Antibody side chains at the surface of a plasmid stabilization protein

The binder covers a surface where a charged helix lies beside strands and loops bearing hydrophobic side chains. The target is a plasmid stabilization system protein from Deinococci, and the binder is an antibody Fv, numbered sequentially along each chain. All structures and binding outcomes here are computed, not measured.

Target sequence: MTFEVVFTREADADLEAITDTRTRAAIIRKASELETEPMAKGKPLSGSLKDYRSLRAAGQRYRTIYQVGVLEGRVTVVVIGIRQEDDKRDVYGVAGKR

Starting design: VH: EVQLVQSGGGLVQPGRSLRLSCTASGFTSGILRMSWVRQAPGKGLEWVGFIRYKGSKLTTEYAASVKGRFTISRDDSKSIAYLQMNSLKTEDTAVYYCTRWYKGFQYWGQGTLVTVSS VL: DVVMTQSPLSLPVTPGEPASISCRSSQSLGELFGKARLDWYLQKPGQSPQLLIYLASNRASGVPDRFSGSGSGTDFTLKISRVEAEDVGVYYCMQDNQYPPYTFGPGTKVDIK

Predicted complex (target, then binder):
């Protein structure tokens, strides 16, 4: 089954904040892999993010947070950000504040 | 300080064209996530369309009432969004707002009146 | 398309009184982290719309805490704990269900009686 991968307006803003075009392209290309088997790719999240999954992108620096709508055949990307536990811009901290 | 300043508009006959402009300032990114919303005299708000990136691709979407007649575009180097309105009808008469999404439609232009009348 | 309705369509108020506006969608709205994608806007006379509430319950920057939003699924409420004269205008709910078209309710005109 092939899923439509879409970016929320929040995720589009996250992409726009990444000015390095090669990094942006790598993140988008990695997210397109979610067109197939999105429940087998990435990892499930817990706590306040329990309905979401995380995909590594641009090496290990970035995470793409997404949700799978199986009935709709859609993957919705909701956050894109760095994974850096000490940084206030950390993707999981940003996602939790939303 | 974030501002959206609109220009264009005016009185035109049915079947004619107009182009509205919306200039953005005070944003840290030159990429515009812009929508257009209109309000017919004495009526409510109606979303018209938007332009944004969807992944790496520039994407536009339109309300059914204007699809095929209106085109949204932008010039990132000038921080301007455009609404090209072709084949105008009397029912397109409205105040047109540009708005930029940031946790909802946070930023609004001042509005530009377009009157379509013979 | 998601149809939005509002009740009441006209709401006369006395300053200092509470006010409540209901918004209903024709189908459940999408969520972001457990909050429905439902916005509230105020259009004061002669002005552009201004955002009050996003994601059903989050106040936009600069919006006084007398405004609060709640709801989920198809039913949403905007409350003003104590109406002030500056609160007159038309209140619109809007669904922001990730996928266009985005649709507004018909508006609720709040006015001093």
């Amino acid at each position: 089954m092939t899923f439509e991968v879409v970016f929320t307006r929040e995720a589009d803003a996250d992409l726009e904040a990444i000015t390095d075009t090669r990094t942006r392209a790598a993140i988008i290309r990695k997210a397109s892999e979610l067109e197939t088997e999105p429940m087998a790719k990435g990892k499930p999240l817990s706590g306040s993010l329990k309905d979401y999954r995380s995909l590594r992108a641009a090496g290990q620096r970035y995470r793409t947070i997404y949700q799978v709508g199986v009935l709709e055949g859609r993957v919705t990307v909701v956050v894109i950000g760095i994974r850096q536990e000490d940084d206030k811009r950390d993707v999981y901290g940003v996602a939790g504040k939303r | 300080e974030v501002q959206l300043v609109q220009s264009g508009g005016g009185l035109v006959q049915p079947g004619r064209s107009l182009r509205l402009s919306c200039t953005a300032s005070g944003f840290t990114s030159g990429i515009l996530r812009m929508s257009w919303v209109r309000q017919a005299p004495g009526k409510g708000l109606e979303w018209v369309g938007f332009i944004r990136y969807k992944g790496s691709k520039l994407t536009t979407e339109y309300a059914a009432s204007v699809k095929g007649r209106f085109t949204i575009s932008r010039d990132d180097s000038k921080s301007i969004a455009y609404l090209q309105m072709n084949s105008l009808k009397t029912e397109d008469t409205a105040v047109y707002y540009c708005t930029r999404w940031y946790k909802g439609f946070q930023y609004w232009g001042q509005g530009t009146l377009v009157t379509v009348s013979s | 398309d998601v149809v939005m309705t509002q009740s009441p369509l006209s709401l006369p108020v006395t300053p200092g009184e509470p006010a409540s506006i209901s918004c209903r969608s024709s189908q459940s709205l999408g969520e972001l982290f457990g909050k429905a994608r439902l916005d509230w806007y105020l259009q004061k006379p002669g002005q552009s719309p201004q955002l009050l509430i996003y994601l059903a319950s989050n106040r936009a920057s600069g919006v006084p805490d007398r405004f609060s939003g709640s709801g989920s699924g198809t039913d949403f409420t905007l409350k003003i704990s104590r109406v002030e004269a500056e609160d007159v205008g038309v209140y619109y709910c809007m669904q922001d269900n990730q996928y266009p078209p985005y649709t507004f309710g018909p508006g609720t005109k709040v006015d001093i009686k």

Binder residues are labelled heavy or light; all others belong to the target. Initially, heavy Trp101, light Asp96 and light Tyr102 surround Arg9, while light Leu32 and light Phe33 cover the hydrophobic patch around Val78. Each variant is compared with the baseline, the best design so far.

Modelling heavy p.Ile31Ala, light p.Asp96Pro and light p.Tyr102His against the target places the variant far below the baseline. It has no reliable pose. Proline cannot keep the salt bridge from light Asp96 to Arg9, a plausible cost, though light Tyr102 also touches Arg9 and heavy Ile31 grazes Glu16 and Arg24.

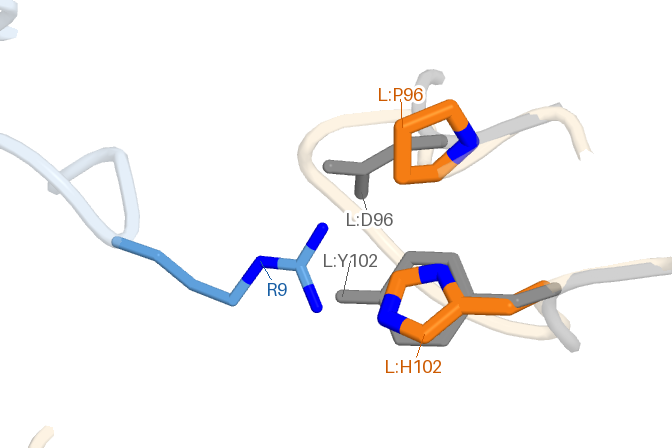
Light p.Asp96Pro and p.Tyr102His overlaid on the baseline pose near Arg9, with old side chains gray, new ones orange and target residues blue. Dashes in these pictures mark polar contacts in a single prediction; the text follows the consensus of the predictions, so the two can differ.

Our model suggests that heavy p.Arg33Lys with light p.Asp96Glu greatly hinders recognition of the target. The original residues form salt bridges with Glu16 and Arg9, respectively. Both charges are conserved, yet no dependable pose emerges, so reach and geometry may matter as well as charge.

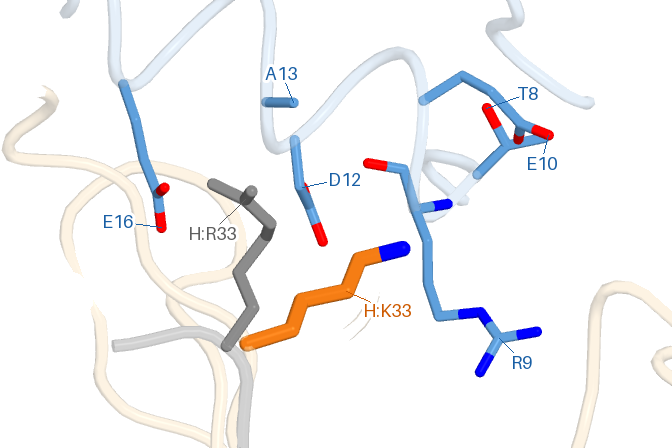
Heavy p.Arg33Lys overlaid on the baseline pose near Arg9, Asp12 and Glu16.

For predicted binding, combining heavy p.Ile31Lys, light p.Glu31Asn and light p.Tyr102Glu is very harmful. Light Glu31 has no steady contact to lose, but the other changes put charges near Glu16, Arg24 and Arg9 in place of neutral side chains. With the pose uncertain, the cause stays unresolved.

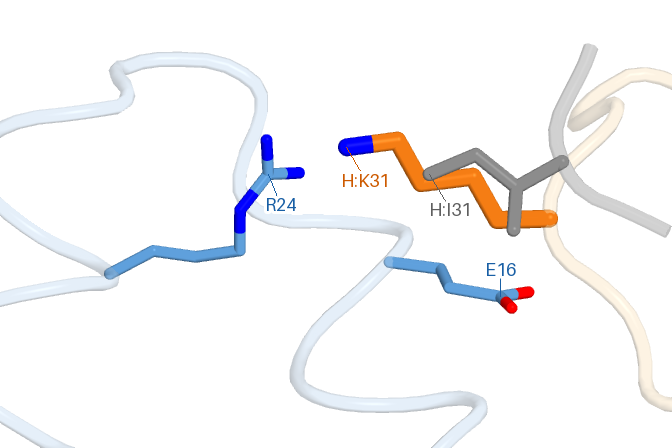
Heavy p.Ile31Lys overlaid on the baseline pose near Glu16 and Arg24.

Relative to the baseline, light p.Gly34Asp with light p.Asp96Tyr weakens the predicted association. The placement is again uncertain. Light Gly34 makes no lasting contact, while tyrosine removes the charge that pairs with Arg9. Light Asp96 appears worth keeping, although it is never changed alone.

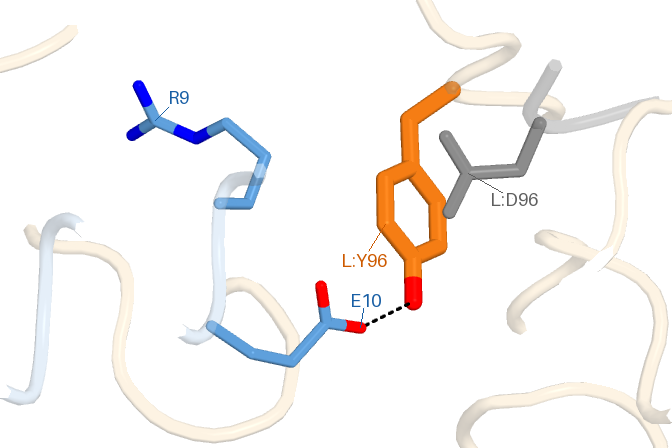
Light p.Asp96Tyr with Arg9 and Glu10.

It seems from the model that the variant with heavy p.Leu58Tyr and light p.Leu32Tyr binds more strongly than the baseline. Heavy position 58 stays clear of the target. Light Tyr32, in CDR-L1, keeps leucine's contacts with Glu10 and Val78 and adds hydrogen bonds to the Val78 backbone and Arg98. A ring with a polar tip probably suits this mixed site, although the changes are not separated. Both carry forward, despite lost salt bridges from heavy Arg33 to Glu16 and heavy Lys54 to Glu4.

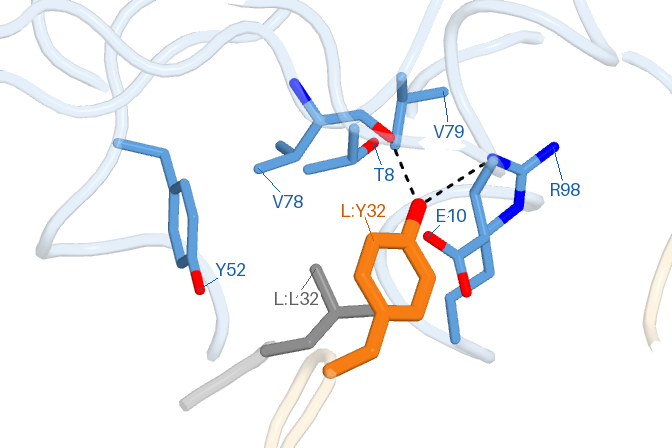
Light p.Leu32Tyr with Glu10, Val78 and Arg98.

Looking at heavy p.Ile31Leu with light p.Phe33Trp, the predicted binding verdict is strongly unfavorable. Heavy Ile31 bonds to Glu16 through its backbone, which leucine could also do. Light Phe33 nestles against Tyr52, Val78, Val79 and Arg98, where tryptophan may be too bulky, but no trustworthy pose confirms this.

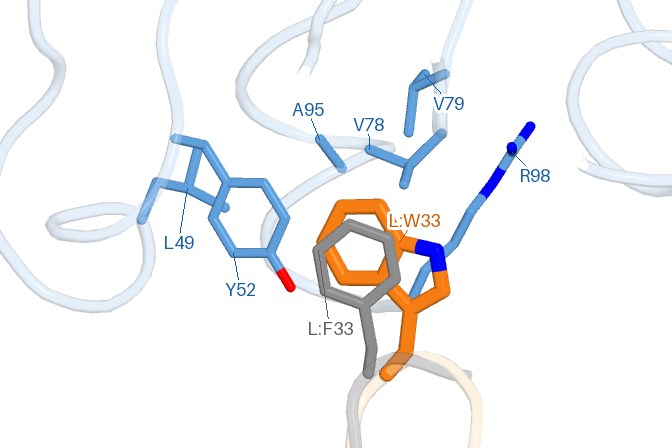
Light p.Phe33Trp overlaid on the baseline pose near Tyr52, Val78, Val79 and Arg98.

Modelling heavy p.Gly104Tyr places it above the baseline. Glycine at this CDR-H3 position makes no steady contact, whereas tyrosine lies against Glu10, apparently filling unused space. Nearby, heavy Trp101 releases Glu10, light Asp39 gains a salt bridge to Arg9, and heavy Arg33 no longer crowds that like charge. The change is kept.

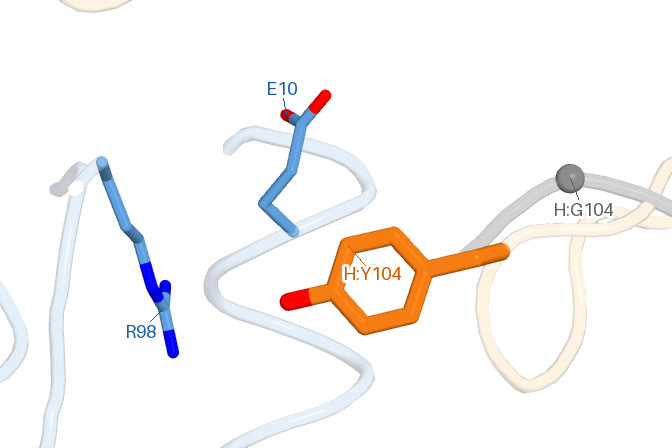
Heavy p.Gly104Tyr with Glu10 and Arg98.

Our model suggests that heavy p.Gly30Ser, heavy p.Ser56Asn and light p.Pro100Gly together greatly enhance recognition. Only heavy Asn56, in CDR-H2, gains a direct contact, hydrogen bonding to the strand backbone at Val5. Heavy Lys57 also pairs with Glu35, and light Gln98 bonds to the Arg9 backbone. Exchanging glycine and proline residues may let the loops settle differently, so credit remains shared. All three enter the baseline.

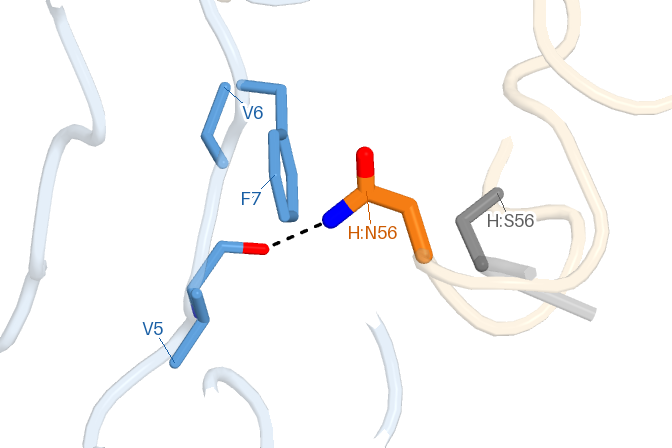
Heavy p.Ser56Asn with Val5, Val6 and Phe7.

For predicted binding, the set of heavy p.Thr28His, heavy p.Tyr104His and light p.Phe33Gln is very detrimental. Heavy position 28 loses its hydrogen bond to Glu16, and heavy position 104 loses Glu10 and Ala13. Light Gln33 leaves the patch of Leu49, Tyr52, Val78 and Val79 for Lys97. Each loss could contribute.

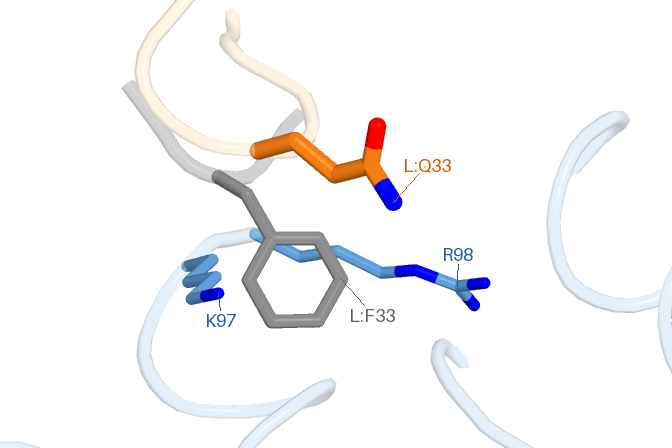
Light p.Phe33Gln with Lys97 and Arg98, the old binder overlaid on the new pose.

Relative to the baseline, heavy p.Arg52Phe, heavy p.Tyr102Arg and light p.Phe33Ser sharply weaken the predicted association. The model cannot place this variant reliably. The changes remove the charge pairing with Glu4, a ring resting on Glu16 and the ring covering the hydrophobic patch, which small, polar serine is unlikely to replace.

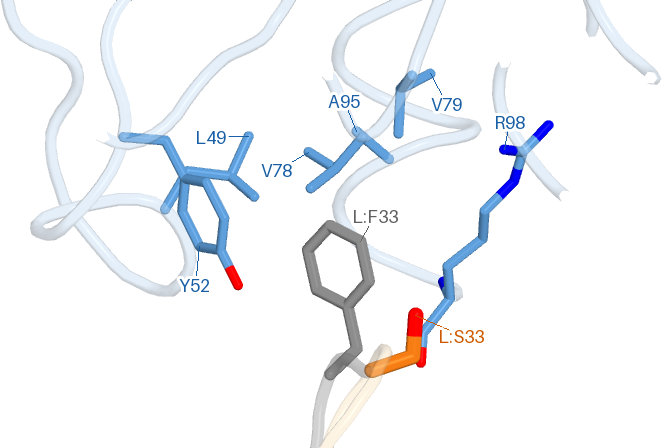
Light p.Phe33Ser overlaid on the baseline pose near Leu49, Tyr52, Val78 and Val79.

The heavy p.Asn56Asp variant seems, in the model, to bind far less strongly than the baseline. No convincing pose remains. Aspartate matches asparagine in size but cannot donate a side-chain hydrogen bond to the Val5 backbone, and it brings negative charge near Glu4. Either could explain the result.

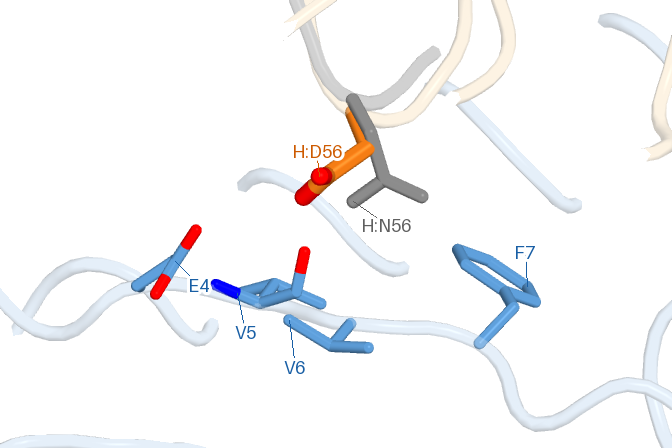
Heavy p.Asn56Asp overlaid on the baseline pose near Glu4 and Val5.

Looking at heavy p.Arg33Tyr with heavy p.Asn56Ser, the predicted binding verdict is neutral. Heavy position 33 trades a hydrogen bond to the Phe7 backbone for a glancing contact with Asp12. Serine now retains the Val5 bond, suggesting that heavy position 56 accepts small, neutral donors. The baseline stands.

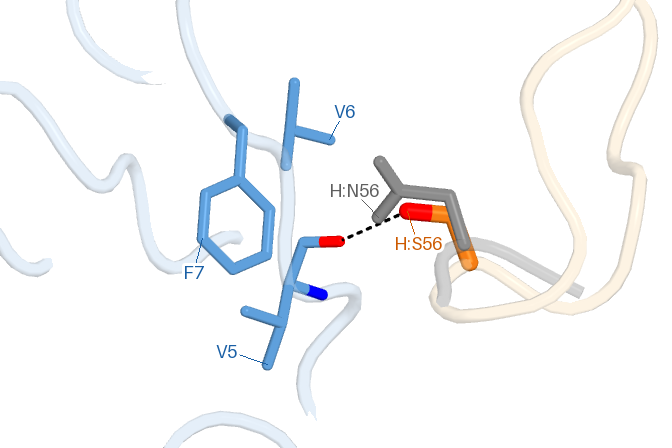
Heavy p.Asn56Ser with Val5, Val6 and Phe7.

Modelling heavy p.Tyr104Phe with light p.Tyr32Ala places the variant far below the baseline. Heavy Phe104 keeps Glu10 and Ala13 and adds Arg98. Light Ala32, however, only brushes Tyr52 and Arg98, losing the Glu10 contact and the hydrogen bonds to Val78 and Arg98. That truncation is the likelier cause.

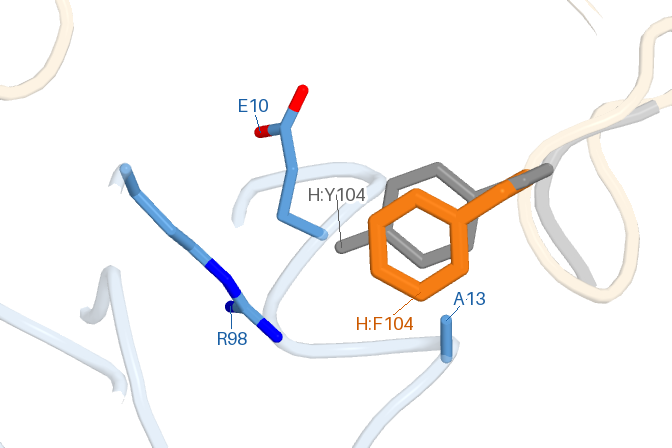
Heavy p.Tyr104Phe with Glu10, Ala13 and Arg98.

Our model suggests that light p.Leu55Glu hinders recognition. This CDR-L2 leucine only skims Arg9 and Glu10. Glutamate ends up near Glu10 without pairing with Arg9, so repulsion probably explains the decline, and light Tyr99 also loses its contact with Thr76.

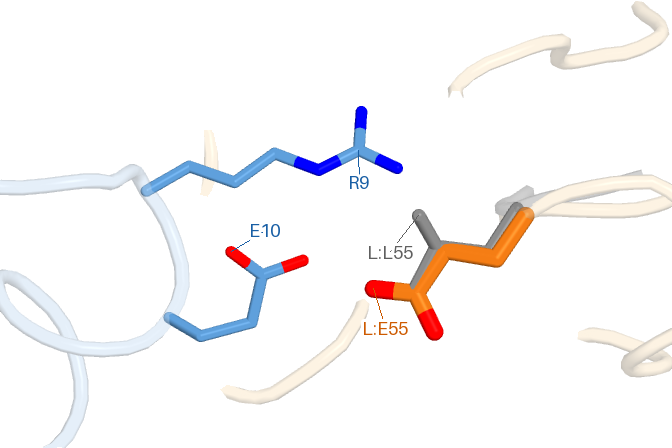
Light p.Leu55Glu with Arg9 and Glu10.

For predicted binding, heavy p.Gly55Leu is inconsequential. Glycine scarcely reaches Ile28, while leucine settles against Val5, Phe7, Ile28 and Ser32, and neighboring residues gain hydrogen bonds. The contacts do not explain the lack of benefit, and glycine stays.

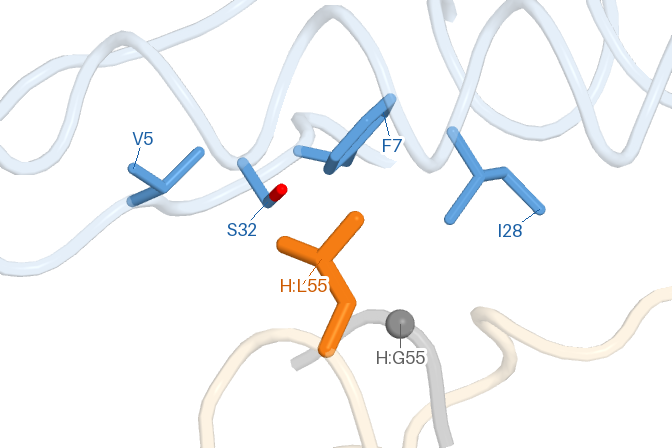
Heavy p.Gly55Leu with Val5, Phe7, Ile28 and Ser32.

Relative to the baseline, light p.Asp39Gly with light p.Gln98Tyr greatly weakens the predicted association. Both original residues hold Arg9, the aspartate by a salt bridge and the glutamine by a hydrogen bond to its backbone. The variant's pose is unresolved, but disrupting this network is a reasonable explanation.

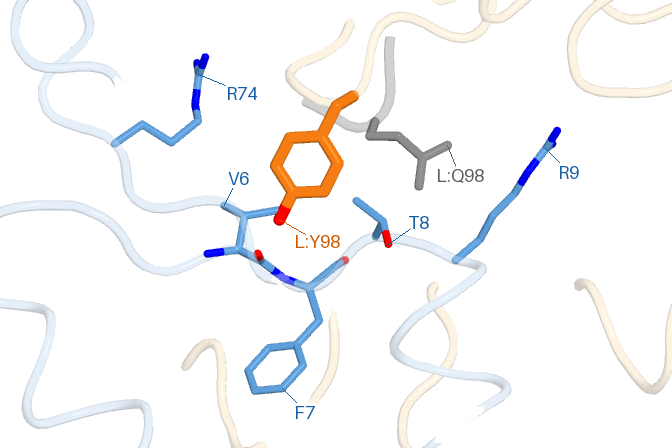
Light p.Gln98Tyr overlaid on the baseline pose near Thr8, Arg9 and Arg74.

It seems from the model that the variant with heavy p.Ile31Thr, heavy p.Arg52Tyr and light p.Phe33Asp binds far less strongly than the baseline. It too lacks a credible pose. The changes shrink a side chain touching Leu15 and Arg24, remove the charge facing Glu4, and put an acid where phenylalanine covers the hydrophobic patch. Their effects cannot be separated.

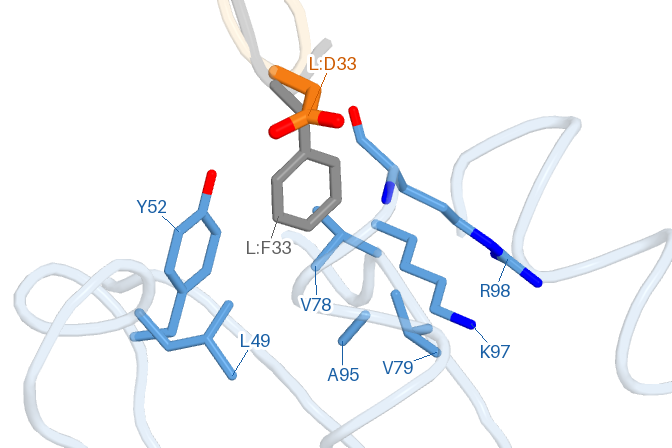
Light p.Phe33Asp overlaid on the baseline pose near Leu49, Tyr52, Val78 and Val79.

The best design overall carries heavy p.Gly30Ser, p.Ser56Asn, p.Leu58Tyr and p.Gly104Tyr, with light p.Leu32Tyr and p.Pro100Gly. Its interface is confidently modelled, and its predicted binding is far better than the starting design's.

Final design: VH: EVQLVQSGGGLVQPGRSLRLSCTASGFTSSILRMSWVRQAPGKGLEWVGFIRYKGNKYTTEYAASVKGRFTISRDDSKSIAYLQMNSLKTEDTAVYYCTRWYKYFQYWGQGTLVTVSS VL: DVVMTQSPLSLPVTPGEPASISCRSSQSLGEYFGKARLDWYLQKPGQSPQLLIYLASNRASGVPDRFSGSGSGTDFTLKISRVEAEDVGVYYCMQDNQYGPYTFGPGTKVDIK

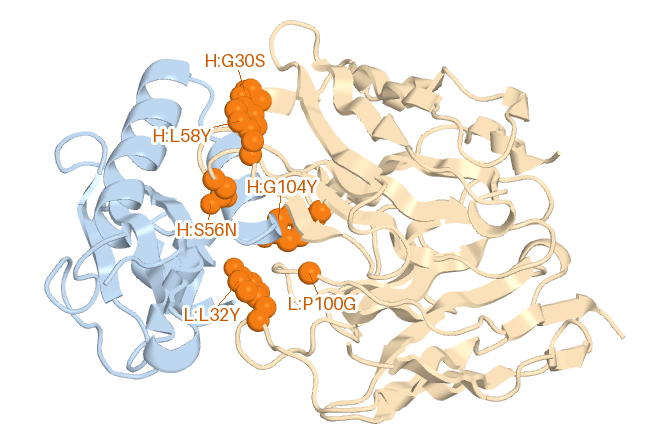
The final complex, with the target pale blue, the binder pale orange and side chains that differ from the start as orange spheres.

The predictions favor a binder that surrounds Arg9 with light Asp39, light Asp96, light Gln98 and heavy Trp101, and meets Glu10 with light Arg37 and a ring at heavy position 104. Around Val78 and Arg98, they favor tyrosine at light position 32, for both bulk and hydrogen bonding, and phenylalanine at light position 33. Along the Val5 strand they favor a small, neutral donor at heavy position 56, with heavy Arg52 and heavy Lys57 balancing Glu4 and Glu35.

They argue most directly against acids at heavy position 56 and light position 55, both near target glutamates. On the less certain evidence of combined changes, they also discourage disturbing the partners of Arg9, shortening light Tyr32, or replacing light Phe33 with anything polar or larger. Extra contact alone, as at heavy position 55, need not improve predicted binding.